# Editing a nanobody against a helicase-associated domain

The target is a helicase-associated domain-containing protein from Nakamurella alba: MEHGFRPDDQRWTSQLERLVQHVKVHGLPPSTSVGTSADERRLGYWLSTQRREERLGTLADDRRARLDEAVPTWRRHRPIWS

The starting binder is a nanobody, numbered sequentially along its chain: QVQLVESGGGSVQAGGSLRLSCAASGQISSFNIMGWFRQAPGKEREGVAALRVADGYTYYADSVKGRFTVSLDNAKNTVYLQMNSLKPEDTALYYCAAKKPRWVGGRLISDEIYWGQGTQVTVSA

Co-folded model of the target and the binder:
């Protein structure tokens, strides 16, 4: 199924695309710091949720695969210079 | 080839100020992060300050917060480090650095990091 049947698949895909664009532009994961925009903070919380689901074993296999392909370092905080 | 050239280093007494400049030979819009490192003799190189080129959001080491300010002049392709209230422990060789992601086929391969040659800052008691 190209689009899937889960009710939030379109919203999830939109957030993945925003994550890719954010990393392309800034070279870092989105921050949850109050010093960044509200949009960036929401994206940061979304990413934290994906990481938590991976740790708990509840992240769907197809979503994990898409994250791995698009943003291979998504599981870890990236230091500013590495 | 991108080159980063630092200037503005020198000697100053504690409490003084210096402004470092880092001129880039290429367009800085191709970088996502620019900033400054320092290395004192016998110590590891440490990050001092950085900014995100796209929006100017800044990062500082705790030891320099409130004293140092990193800024960007897009028109001059130049990043600055304003250093106020200097202390002897700020004595170091200061390097400009710039980072951009390397993408191949939509995949992040690695970050490319470019370094300047360094400019010496010496703070006497």
């Amino acid at each position: 199924m190209e689009h899937g049947f889960r009710p939030d698949d379109q919203r999830w895909t939109s957030q993945l695309e925003r994550l890719v664009q954010h990393v392309k532009v800034h070279g870092l994961p989105p921050s949850t710091s109050v010093g960044t925009s509200a949009d960036e903070r929401r994206l940061g919380y979304w990413l934290s949720t994906q990481r938590r689901e991976e740790r708990l074993g509840t992240l769907a296999d197809d979503r994990r695969a898409r994250l791995d392909e698009a943003v291979p370092t998504w599981r870890r905080h990236r230091p500013i210079w590495s | 080839q991108v080159q980063l050239v630092e200037s503005g280093g020198g000697s100053v007494q504690a409490g003084g100020s210096l402004r470092l400049s880092c001129a880039a030979s290429g367009q800085i819009s191709s970088f996502n992060i620019m900033g400054w490192f320092r290395q004192a003799p016998g110590k590891e190189r440490e990050g001092v300050a950085a900014l995100r080129v796209a929006d100017g959001y800044t990062y500082y080491a705790d030891s320099v917060k409130g004293r140092f300010t990193v800024s960007l002049d897009n028109a001059k392709n130049t990043v600055y480090l304003q250093m106020n209230s200097l202390k002897p422990e700020d004595t170091a060789l200061y390097y400009c650095a710039a980072k951009k992601p390397r993408w191949v086929g939509g995949r992040l391969i690695s970050d490319e990091i470019y370094w300047g040659q360094g400019t010496q800052v010496t703070v006497s008691a």

All structures and binding effects described here are predicted by computation, not measured.

## Step 1

Q: Would R52S with G106N likely compromise the nanobody's hold on the target?

A: Yes, likely severely. Binder R52, in CDR2, lies against target H26 and forms a salt bridge with E40, while CDR3's G106 only grazes target A70. The variant has no reliable placement. Serine lacks arginine's reach and charge, though either edit could be responsible. The template, meaning the best design so far, remains the starting nanobody.

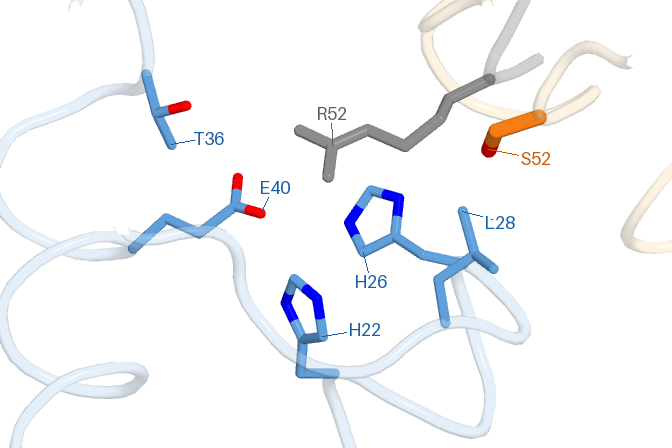
R52S near target H26 and E40, with the old side chain gray, the new one orange and target residues blue. Dashes in these pictures mark polar contacts in a single prediction; a bond that most other predictions lack is treated as absent in the text.

## Step 2

Q: Do Y57D and D111A together tend to improve or spoil binding?

A: They are predicted to spoil it badly. Binder Y57, in CDR2, rests on target G35 and T36, and D111, in CDR3, pairs with target R78. The edits remove an aromatic ring and a salt bridge at once, and no trustworthy complex emerges to show which matters.

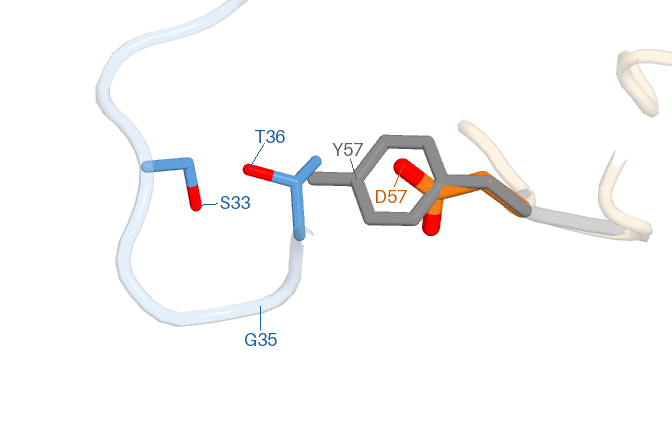
Y57D overlaid on the earlier pose, near target S33, G35 and T36.

## Step 3

Q: What do I33Q and Y57D mean for target engagement?

A: Probably much weaker engagement, with no dependable binding position. Binder I33, in CDR1, nestles against target L28 and W81, a greasy surface that polar glutamine may suit poorly. Y57D has now appeared in two setbacks, but never alone.

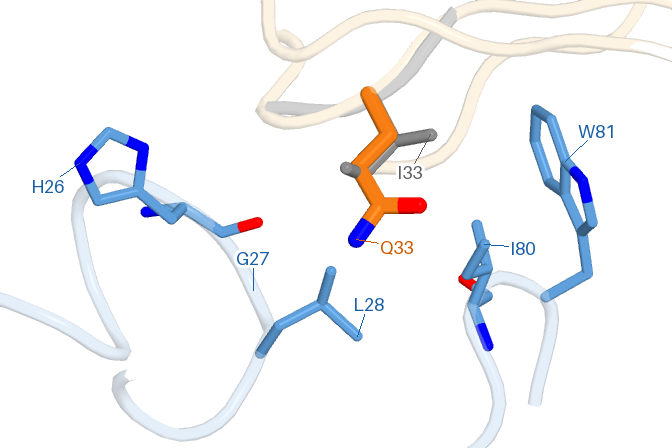
I33Q overlaid on the earlier pose, near target L28, I80 and W81.

## Step 4

Q: Suppose we introduce R52Y. What happens to binding?

A: Predicted binding drops sharply, and the nanobody finds no convincing position. Tyrosine could in principle stack against target H26, but it cannot offer E40 a positive charge. This lone edit suggests that arginine's charge, its flexible reach or both are important.

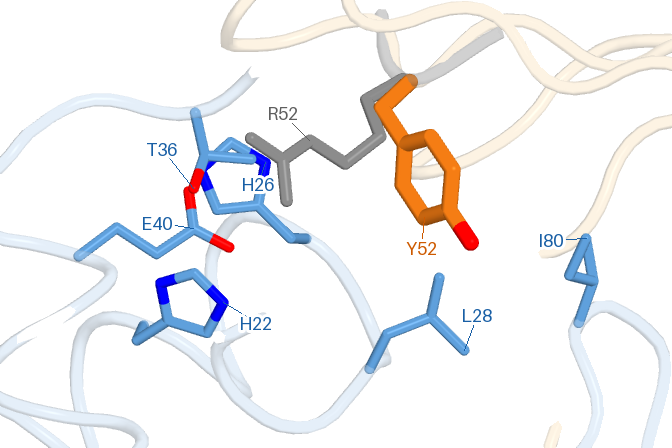
R52Y overlaid on the earlier pose, near target H26 and E40.

## Step 5

Q: Would D111P likely compromise the hold on the target?

A: Unlikely; the hold would probably tighten. Binder position 111 trades its salt bridge with target R78 for a proline resting against S82, at the end of the target chain. Binder K99 gains a hydrogen bond to the S82 backbone, and I33 reaches target I80. Binder N32 leaves target G27 but bonds to the H26 backbone.

Proline restricts the backbone, so it may steady CDR3 in a useful shape. D111P joins the template.

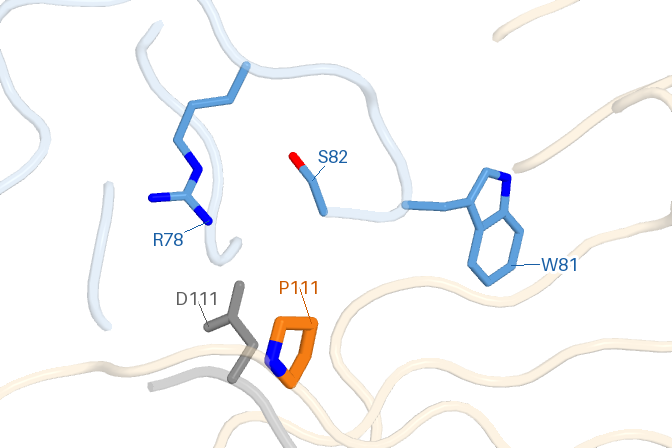
D111P beside target R78, W81 and S82.

## Step 6

Q: Does pairing N32D with A54E tend to improve or spoil binding?

A: It is expected to spoil it greatly. Binder N32, in CDR1, donates a hydrogen bond to the target H26 backbone, whereas aspartate keeps no lasting contact. In CDR2, A54 skims target V25 and H26, and E54 merely brushes V34.

The nanobody shifts: its W103 finds target G35 and T36, but R52 loses H26 and E40, and I33 loses L28. Added negative charge may be unwelcome on a face that approaches target E40.

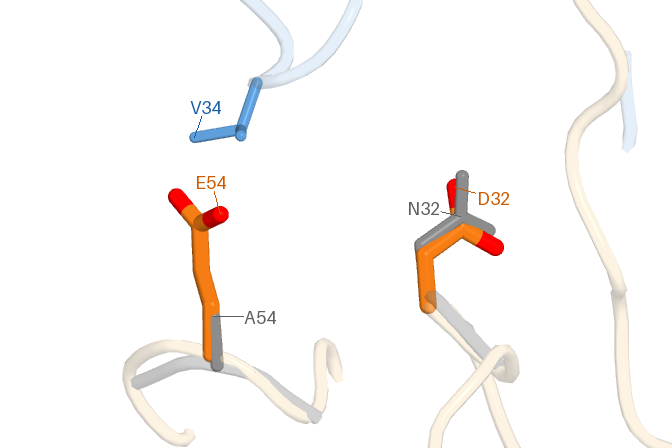
N32D and A54E with target V34, the old binder overlaid on the new pose.

## Step 7

Q: How would the binder edit G35S affect engagement?

A: Probably little or no change. This CDR1 glycine hardly reaches target W81, and serine makes no consistent contact. Nearby gains and losses may cancel: binder I33 and A97 leave W81, while A50 meets target I80 and R52 meets L28. The template keeps glycine.

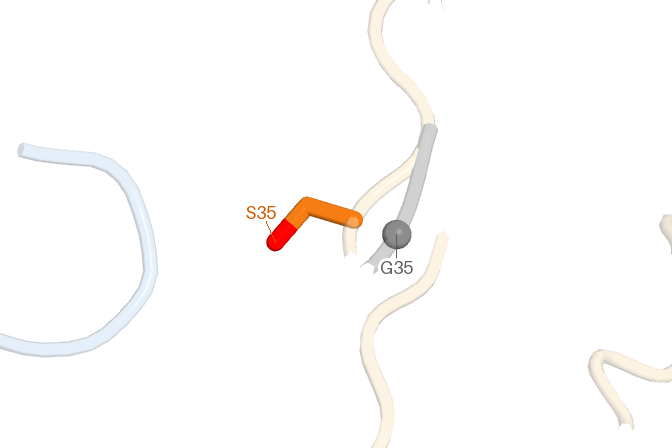
G35S with the old binder overlaid on the new pose and no target residue close enough to draw.

## Step 8

Q: If we introduce Y57T and E112Y, what happens to binding?

A: Binding is predicted to increase. Binder Y57 hydrogen-bonds to target S33 and lies on G35 and T36, contacts that threonine gives up. In CDR3, the previously unengaged position 112 now spreads a tyrosine across target I80, W81 and S82 and bonds to the I80 backbone.

The pose moves, binder N32 switches its hydrogen bond to the target K24 backbone, and I33 and A97 lose W81. Neither edit can be credited alone, but Y57's ring appears dispensable. Both enter the template.

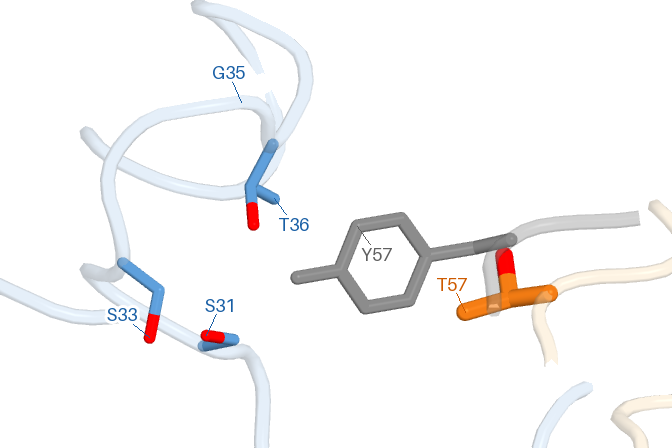
Y57T near target S33, G35 and T36.

## Step 9

Q: Would R52Q with K99M likely compromise the hold?

A: Yes, likely drastically, leaving no credible complex. Binder R52 hydrogen-bonds to target H26 and pairs with E40, while K99, in CDR3, bonds to the target S82 backbone. Glutamine cannot form a salt bridge, and methionine's side chain cannot donate a hydrogen bond. Either loss could matter.

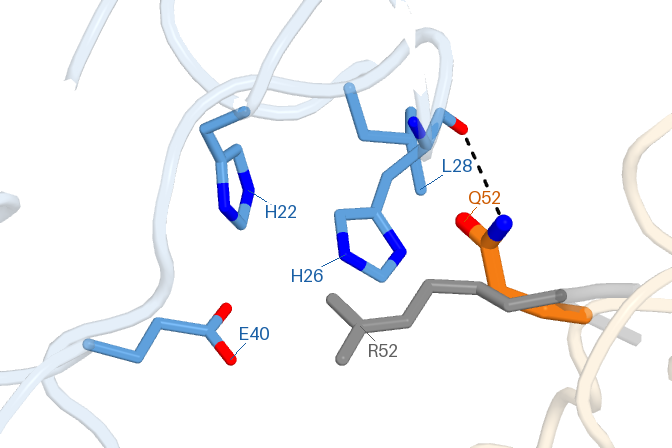
R52Q near target H26 and E40.

## Step 10

Q: Do P101V and Y112E tend to improve or spoil binding?

A: In the prediction, they improve it. In CDR3, binder P101 touches target K24, and valine extends that contact to G27, just past the helix end. Restoring E112 surrenders the tyrosine's contacts with target I80, W81 and S82, so those are evidently not essential.

Binder I33 regains target W81 and N32 adds a bond to the V25 backbone, although L108 loses V20 and K24. Valine may fit the helix end better, but it is not tested alone. The template now carries Y57T, P101V and D111P.

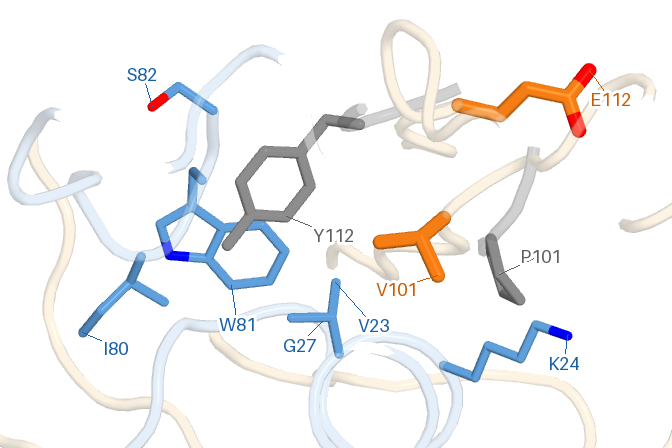
P101V and Y112E with target K24, G27, I80, W81 and S82.

## Step 11

Q: What follows for engagement from V101P and P111D?

A: Probably far weaker engagement. These reversions leave binder P101 just skimming target K24, and D111 off S82 and scarcely reaching G27. Binder K99 loses its bond to S82, and W103 slips off target V20 and V23. The two CDR3 residues together seem to support contacts well beyond their own.

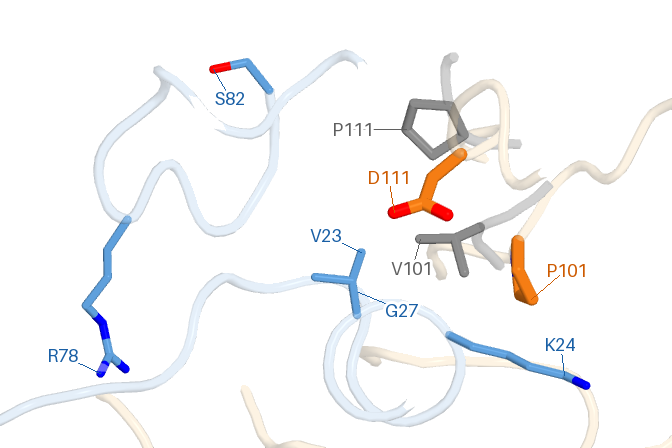
V101P and P111D with target K24, G27, R78 and S82.

## Step 12

Q: Say we introduce A50F. What happens to binding?

A: Modelled binding decreases. Binder A50, in CDR2, sits against target W81, yet the larger phenylalanine makes only glancing contact. Binder Y59 loses target I80, R107 loses P72 and P111 loses S82, while I33 gains G27. There may be too little room for a second ring beside the tryptophan.

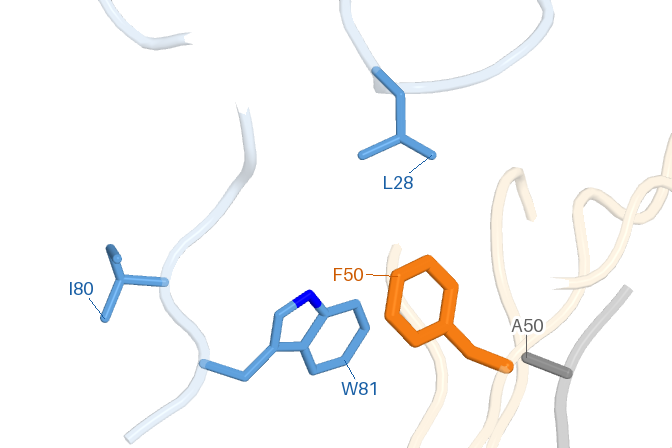
A50F near target L28, I80 and W81.

## Step 13

Q: Would I33M likely compromise the hold?

A: Yes, likely by a wide margin. Methionine touches target L28 and W81 just as isoleucine does, and binder P111 loses target S82. That small difference does not explain so large a fall. Isoleucine's stiffer, branched shape may matter as well as its greasiness.

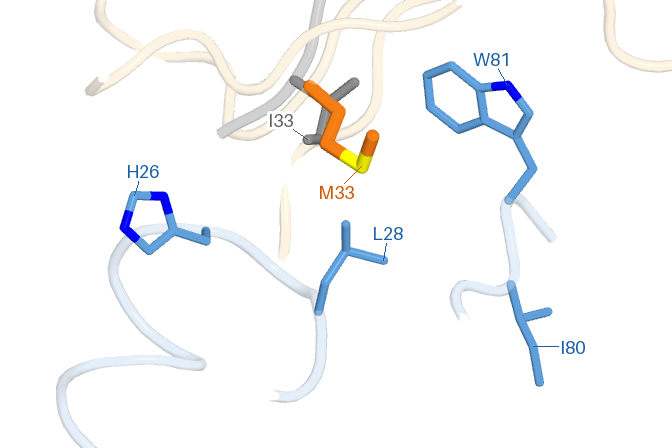
I33M beside target L28 and W81.

## Step 14

Q: Does N32V with V101P tend to improve or spoil binding?

A: It is computed to spoil it heavily. Binder V32 still lies against target H26 and G27, but cannot make asparagine's hydrogen bonds to the K24 and V25 backbone. P101 loses both K24 and G27. Further along CDR3, W103 leaves target V23, R107 loses its salt bridge with E69, and L108 loses its backbone bond with A70. The two edits' shares cannot be separated.

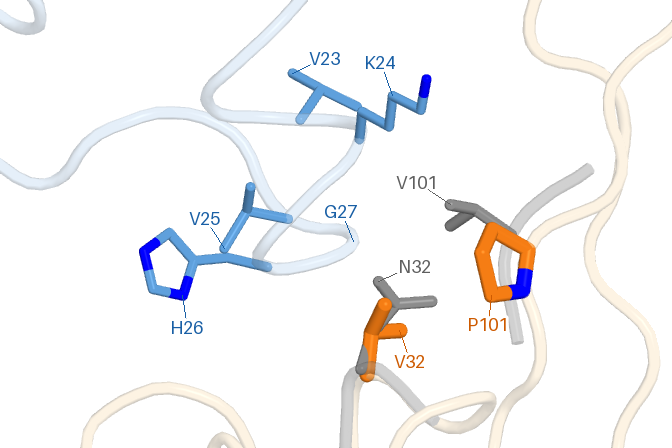
N32V and V101P along target V23 to G27.

## Step 15

Q: What would N32Y do to engagement?

A: Probably weaken it greatly. Tyrosine keeps contact with target H26 and G27 but loses the hydrogen bonds to K24 and V25. Binder W103 also leaves target V20, and L108 leaves A70 and V71. A helix end exposes backbone carbonyls, and asparagine's short amide seems well placed to cap them.

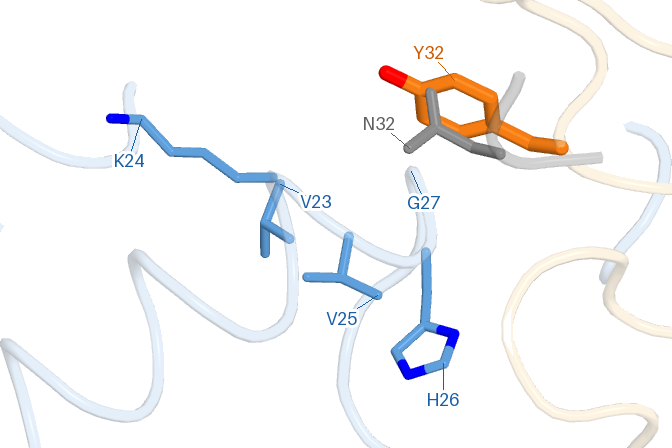
N32Y beside target K24, V25, H26 and G27.

## Step 16

Q: With N32G and P111L in place, what happens to binding?

A: Predicted binding falls steeply, and the nanobody's position becomes uncertain. Glycine has no side chain to bond with target K24 and V25, and leucine lacks the rigidity of the proline beside target S82. Both are plausible causes.

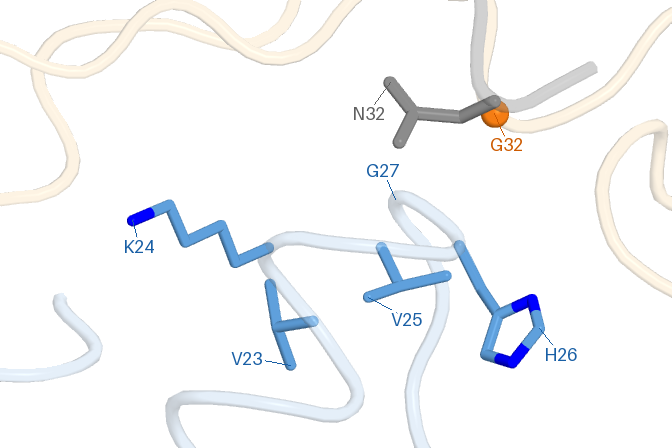
N32G near target K24, V25 and H26.

## Step 17

Q: Would R52Y likely compromise the current template's hold?

A: Yes, likely severely, as in step 4. Arginine bonds to target H26 and pairs with E40, and with tyrosine there is again no reliable complex. The edits adopted since then do not appear to make R52 expendable.

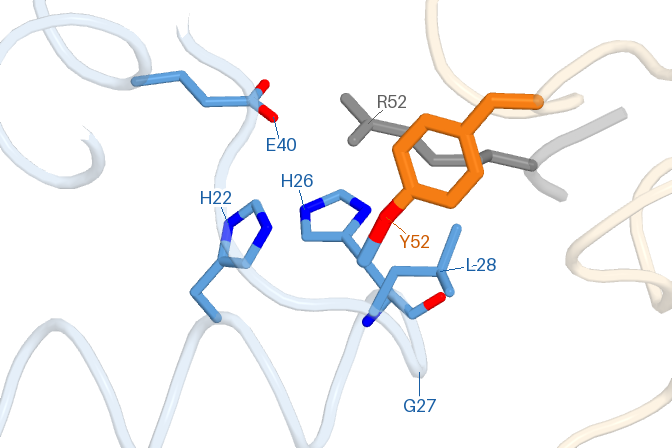
R52Y near target H26, L28 and E40.

## Step 18

Q: Do N32Y and D55H together tend to improve or spoil binding?

A: They are expected to spoil it badly, with no believable placement. Binder D55, in CDR2, touches target H26 and sits near the like-charged E40. Histidine could ease that repulsion, but it does not rescue N32Y, which already fares poorly alone. D55H's own effect remains unknown.

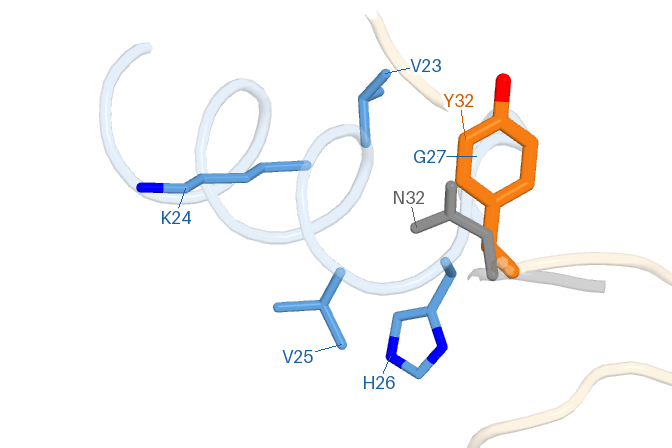
N32Y along target V23 to G27.

## Step 19

Q: What is the consequence of Y59F for engagement?

A: Probably no real change. At this CDR2 position, both rings lie against target L28 and I80, suggesting that the ring does the work and the hydroxyl adds little. The template keeps Y59.

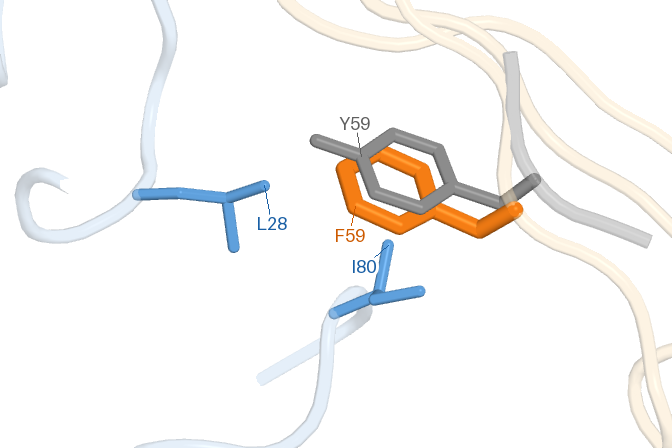
Y59F beside target L28 and I80.

## What this target wants from a binder

The best design is the template from step 10, carrying Y57T, P101V and D111P. It is predicted to bind far better than the start, through a confidently modelled interface.

Its sequence is: QVQLVESGGGSVQAGGSLRLSCAASGQISSFNIMGWFRQAPGKEREGVAALRVADGTTYYADSVKGRFTVSLDNAKNTVYLQMNSLKPEDTALYYCAAKKVRWVGGRLISPEIYWGQGTQVTVSA

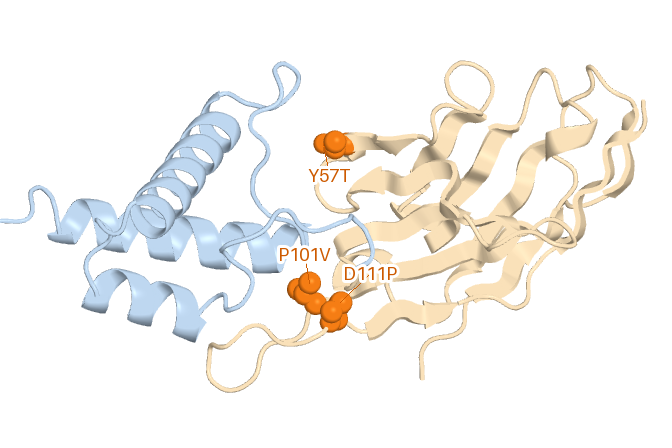
The final complex, with the target pale blue, the binder pale orange and side chains that differ from the start as orange spheres.

At the end of the target's V20–H26 helix, the predictions favor a short amide at binder position 32 to bond with the backbone, and a long, positive arginine at 52 to bridge H26 and E40. Around target L28, I80 and W81, they favor branched isoleucine at 33, small alanine at 50 and an aromatic ring at 59. Binder F37, A97 and I113 also surround W81, though they are never varied.

In CDR3, the favored combination is valine at 101 and proline at 111, with K99 bonding to the backbone of target G27, I80 and S82. The unedited binder residues W103, R107 and L108 extend the interface over target V20, V23, K24 and E69 to P72.

The predictions argue against replacing binder N32 or R52, swapping I33 even for methionine, or adding bulk at 50. Acidic edits at 32, 54 and 57 also fare poorly, though only ever in pairs. Neither the tyrosine at 57 nor the salt bridge from 111 to target R78 appears necessary.